User: The target is a PepSY domain-containing protein from Labrys, possibly just one domain of it.

Target: MGRISSLAMAVALGLGWFGAVQPAMAACVSLSEARPLVKAGTIVPLISALGAARRAVKGEMIDGNLCGDPGNYRYVVTFLGTDGRVIRATINAKTGEVVGVK

Starting minibinder: SKARELFRITLEWFYDEVEERREEARGREEEEVREELRRMFEEFRREMREVFPDDEYNKELDAFFKEIL

What is the site like?

Reply: It spans helices and a strand, with hydrophobic target residues such as Leu31, Leu46, Ile47, Leu50 and Met61 alongside charged Arg35, Arg54, Arg55 and Asp63. All structures and binding changes here are computed, not measured.

User: The starting design is our reference. Binder Val51, in helix 2, touches target Leu50 and Met61. Does p.Val51Leu improve binding?

Reply: No, predicted binding stays about the same. Leucine keeps both contacts and reaches target Arg54. Gains and losses elsewhere may cancel out.

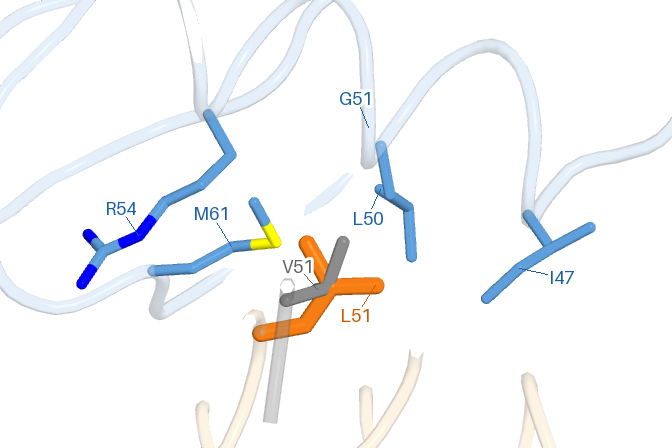
The p.Val51Leu substitution, old side chain gray and new orange, with target Leu50, Arg54 and Met61 in blue. Each close-up shows one of several predicted models, with close polar atoms joined by dashes; the discussion ignores those that don't recur across predictions.

User: Binder Trp13, in helix 1, meets target Leu31, Ala34, Arg35, Val38, Leu46 and Tyr75. Would p.Trp13Phe make binding worse or better?

Reply: Neither, as modelled. The smaller ring retains all those partners except Tyr75, suggesting that contact is dispensable.

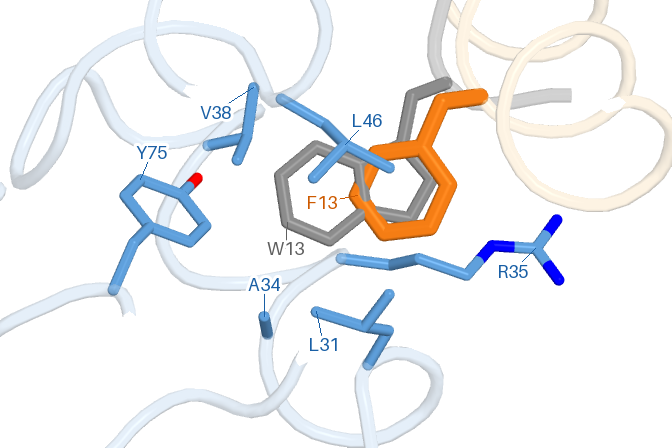
Binder p.Trp13Phe with target Leu31, Arg35, Leu46 and Tyr75.

User: Binder Val33, in helix 2, has no consistent target contact. Is p.Val33Leu a weaker or stronger partner?

Reply: Apparently neither, by prediction. Leucine also makes no lasting contact, which probably explains it.

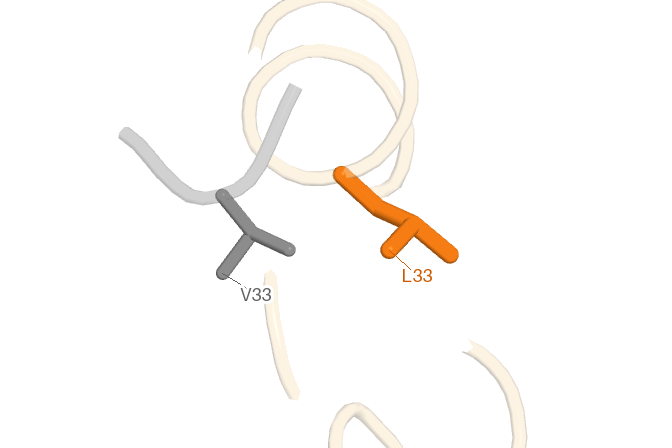
Binder p.Val33Leu, with no target residue near enough to draw.

User: Binder Asp16, in helix 1, forms a salt bridge with target Arg35. Summarise the effect of p.Asp16Thr.

Reply: Essentially unaltered predicted binding. Threonine touches that arginine without the charge pairing, so the bridge seems to contribute little.

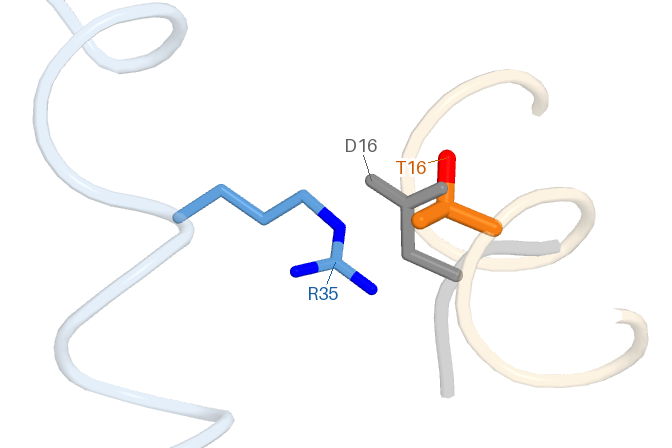
Binder p.Asp16Thr beside target Arg35.

User: Binder Glu47, in helix 2, rests against target Ile47. Should p.Glu47Phe be adopted or avoided?

Reply: Avoided, as predicted binding drops. The ring meets target Leu50 and Arg54 instead, and binder Thr10 and Met48 also leave target Ile47. Its bulk may shift the binder, outweighing new contacts along the target's strand.

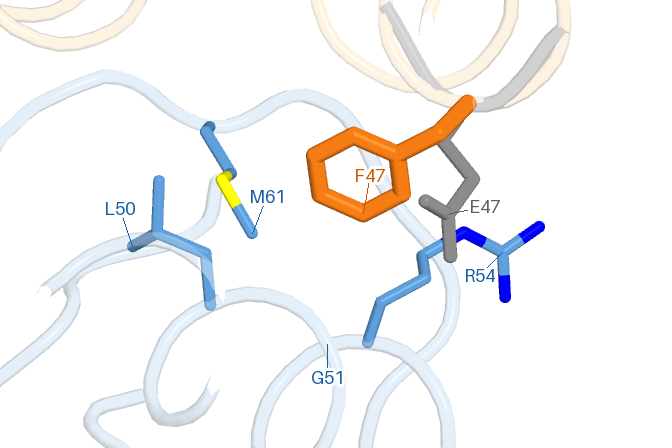
Binder p.Glu47Phe near target Leu50 and Arg54, the old binder overlaid on the new pose.

User: Binder Glu50, in helix 2, makes a salt bridge with target Arg55. Is p.Glu50Trp better, worse or the same as the reference?

Reply: Better, by prediction, and it becomes the reference. Tryptophan gives up the bridge but lies against target Arg54 and Arg55. Broad aromatic rings pair well with arginine, a plausible reason for the gain.

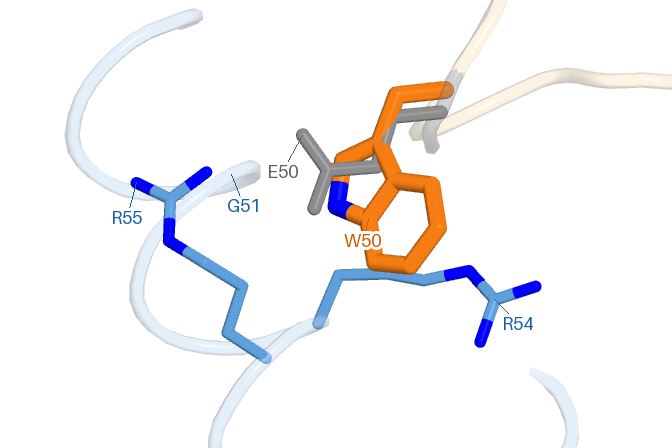
Binder p.Glu50Trp with target Gly51, Arg54 and Arg55.

User: Binder Glu47 now bridges to target Arg55 while touching target Ile47. Does p.Glu47Gln improve binding?

Reply: No, it is predicted to bind worse. Neutral glutamine keeps the packing but loses the bridge, and binder Glu17 leaves target Ala40. Either loss might matter in this design.

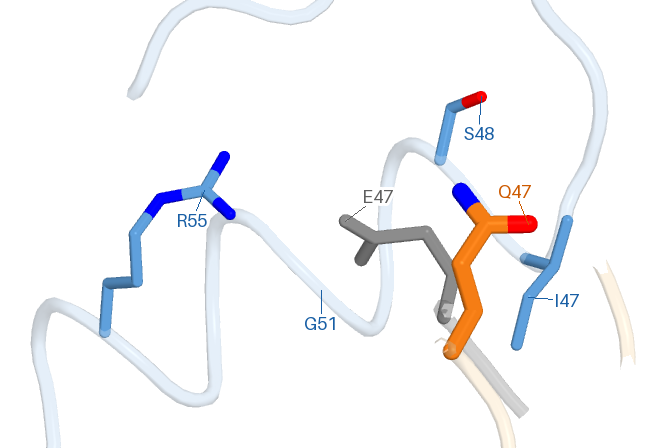
Binder p.Glu47Gln with target Ile47 and Arg55.

User: Binder Glu20, in helix 1, touches target Ala40. Would p.Glu20Gln make binding worse or better?

Reply: Worse, as computed. Glutamine meets target Lys39 instead, while binder Ile9 and Glu17 lose target Ser32 and Ala40, respectively. Helix 1 may sit less snugly.

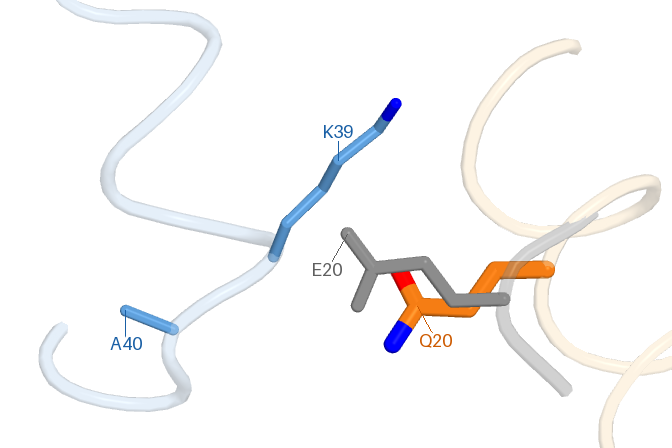
Binder p.Glu20Gln beside target Lys39 and Ala40.

User: Binder Met48, in helix 2, leans on target Ile47. Is p.Met48Phe a weaker or stronger partner?

Reply: Neither, the prediction suggests. Phenylalanine keeps that contact, though some others lapse elsewhere. Either hydrophobic side chain seems adequate.

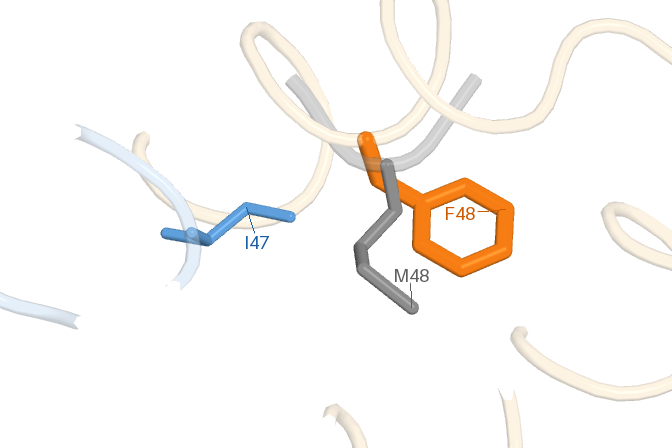
Binder p.Met48Phe beside target Ile47.

User: Binder Trp50 lies against target Arg54 and Arg55. Summarise the effect of p.Trp50Arg.

Reply: Reduced predicted binding. The aromatic packing disappears, and a positive charge sits near target Arg55, probably repelling it.

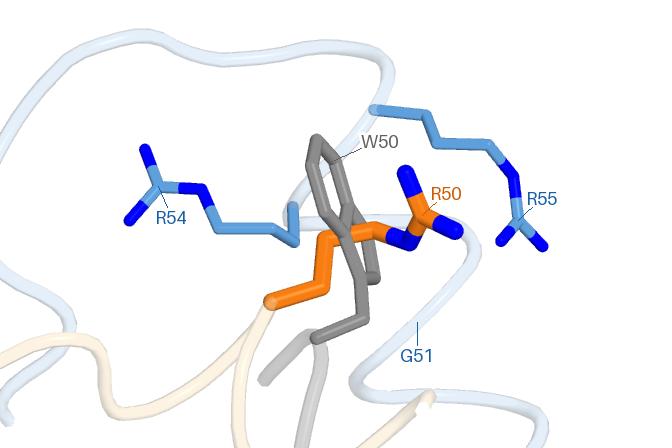
Binder p.Trp50Arg with target Arg54 and Arg55.

User: Binder Glu47 contacts target Ile47 and Arg55. Should p.Glu47Val be adopted or avoided?

Reply: Avoided, as predicted binding falls steeply. Valine touches target Ile47, Leu50 and Gly51, but the salt bridge goes, as do helix 1 contacts with target Ile47 and Ala40. Like phenylalanine here, it may draw the binder into a poorer position.

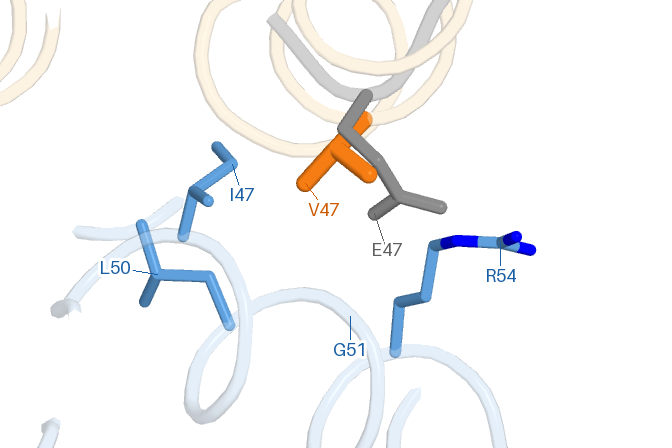
Binder p.Glu47Val near target Ile47, Leu50 and Gly51, the old binder overlaid on the new pose.

User: Binder Val51 currently touches target Ile47, Leu50 and Met61. Is p.Val51Met better, worse or the same as the reference?

Reply: Worse, as modelled. Methionine trades target Met61 for Arg54, and several helix 1 contacts disappear. Leucine kept target Met61, so losing it may matter.

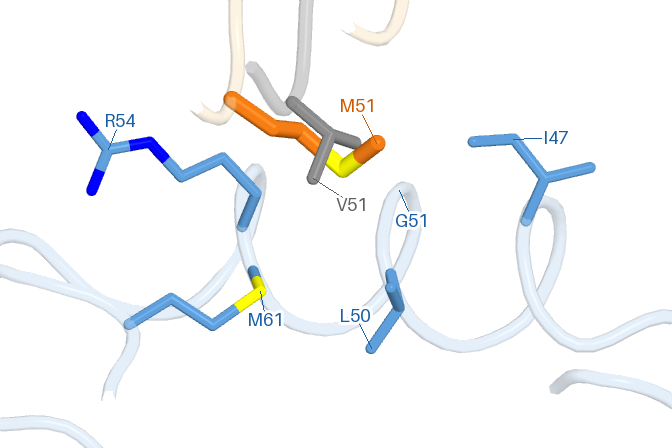
Binder p.Val51Met with target Ile47, Leu50, Arg54 and Met61.

User: Binder Trp13 now contacts target Leu31, Ala34, Arg35, Leu46 and Tyr75, hydrogen-bonding to the Leu31 backbone. Does p.Trp13Gln improve binding?

Reply: Yes, predicted binding goes up, and this variant becomes the reference. Glutamine touches target Val38 and hydrogen-bonds to the backbone of target Leu46. Binder Ile9 gains target Leu46, and binder Phe52 gains target Met61. The slimmer, polar side chain may let the binder settle better.

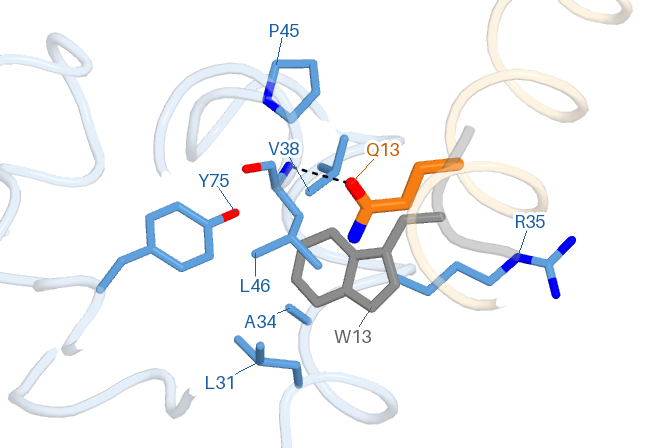
Binder p.Trp13Gln with target Leu31, Val38 and Leu46.

User: Binder Glu47 still touches target Ile47 and bridges to Arg55. Would p.Glu47Gln make this reference worse or better?

Reply: Neither, by prediction. The bridge is lost again, but binder Trp50 now touches target Gly51 and hydrogen-bonds to its backbone, perhaps compensating. A substitution's cost can depend on the surrounding design.

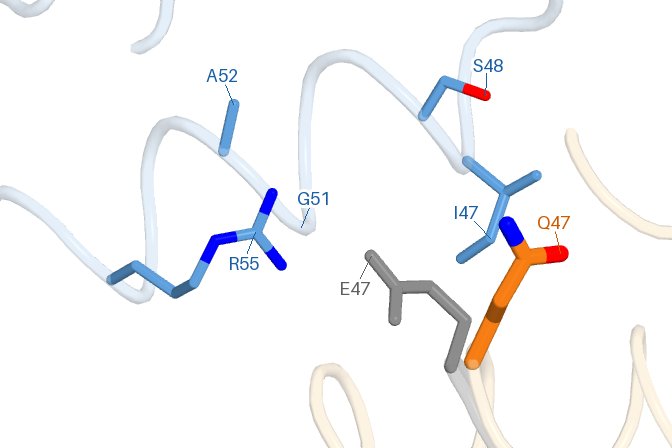
Binder p.Glu47Gln with target Ile47, Gly51 and Arg55.

User: Binder Val51 sits against target Ile47, Leu50 and Met61. Is p.Val51Asp a weaker or stronger partner?

Reply: Much weaker, the prediction suggests. Aspartate gains a salt bridge and a backbone hydrogen bond with target Arg54 but loses target Ile47, and binder Leu6, Thr10 and Phe52 lose hydrophobic contacts. Placing a charge against this nonpolar patch probably costs more than the bridge returns.

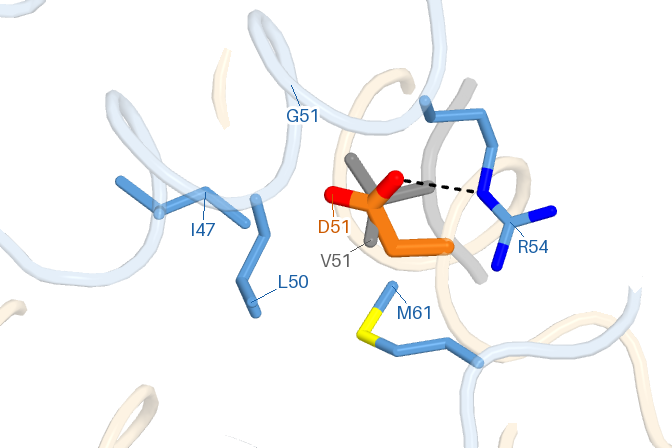
Binder p.Val51Asp with target Ile47, Leu50, Arg54 and Met61.

User: Binder Thr10, in helix 1, nestles against target Leu46 and Ile47. Summarise the effect of p.Thr10Tyr.

Reply: Greatly reduced predicted binding. The variant cannot be placed reliably on the target, so contacts offer no explanation. Tyrosine may simply be too large.

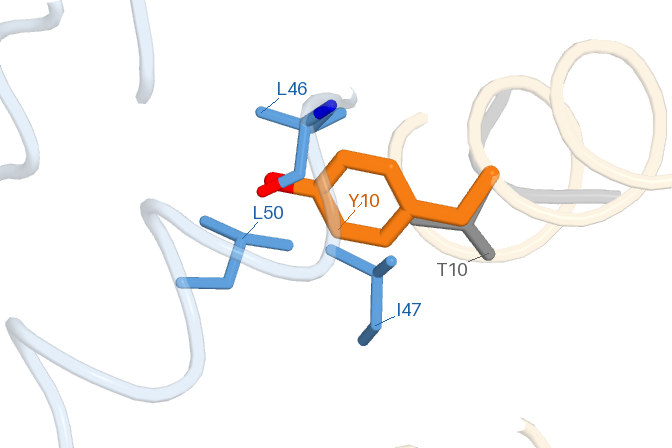
Binder p.Thr10Tyr overlaid on the earlier design's pose, with target Leu46, Ile47 and Leu50.

User: Which design is best overall?

Reply: The one carrying p.Glu50Trp + p.Trp13Gln. It is predicted to bind far better than the start, with a confidently modelled interface.

Final sequence: SKARELFRITLEQFYDEVEERREEARGREEEEVREELRRMFEEFRREMRWVFPDDEYNKELDAFFKEIL

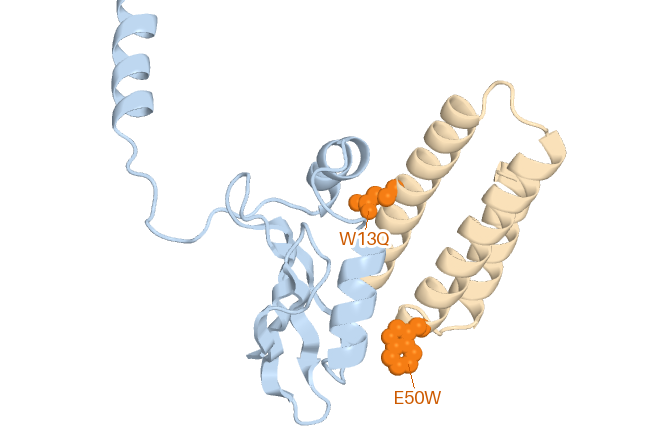
The final complex, target pale blue and binder pale orange, with the side chains from p.Glu50Trp + p.Trp13Gln as orange spheres.

User: What does this target want from a binder?

Reply: The predictions favor covering target Leu31, Leu46, Ile47, Leu50 and Met61 with a largely hydrophobic face: binder Leu6, Ile9, Thr10, Phe44, Met48, Val51 and Phe52. Around it, they favor tryptophan at binder position 50 against target Arg54 and Arg55, glutamine at 13 to reach the target backbone, and glutamate at 47, where glutamine is tolerated alongside binder Gln13. Binder Lys2 pairs with target Asp63, and binder Glu12 and Asp16 with target Arg35, though the Asp16 bridge appears dispensable in the starting design.

At binder position 51, they favor valine or leucine over methionine and especially aspartate. They also disfavor tyrosine at 10, glutamine at 20, valine or phenylalanine at 47, and arginine at 50.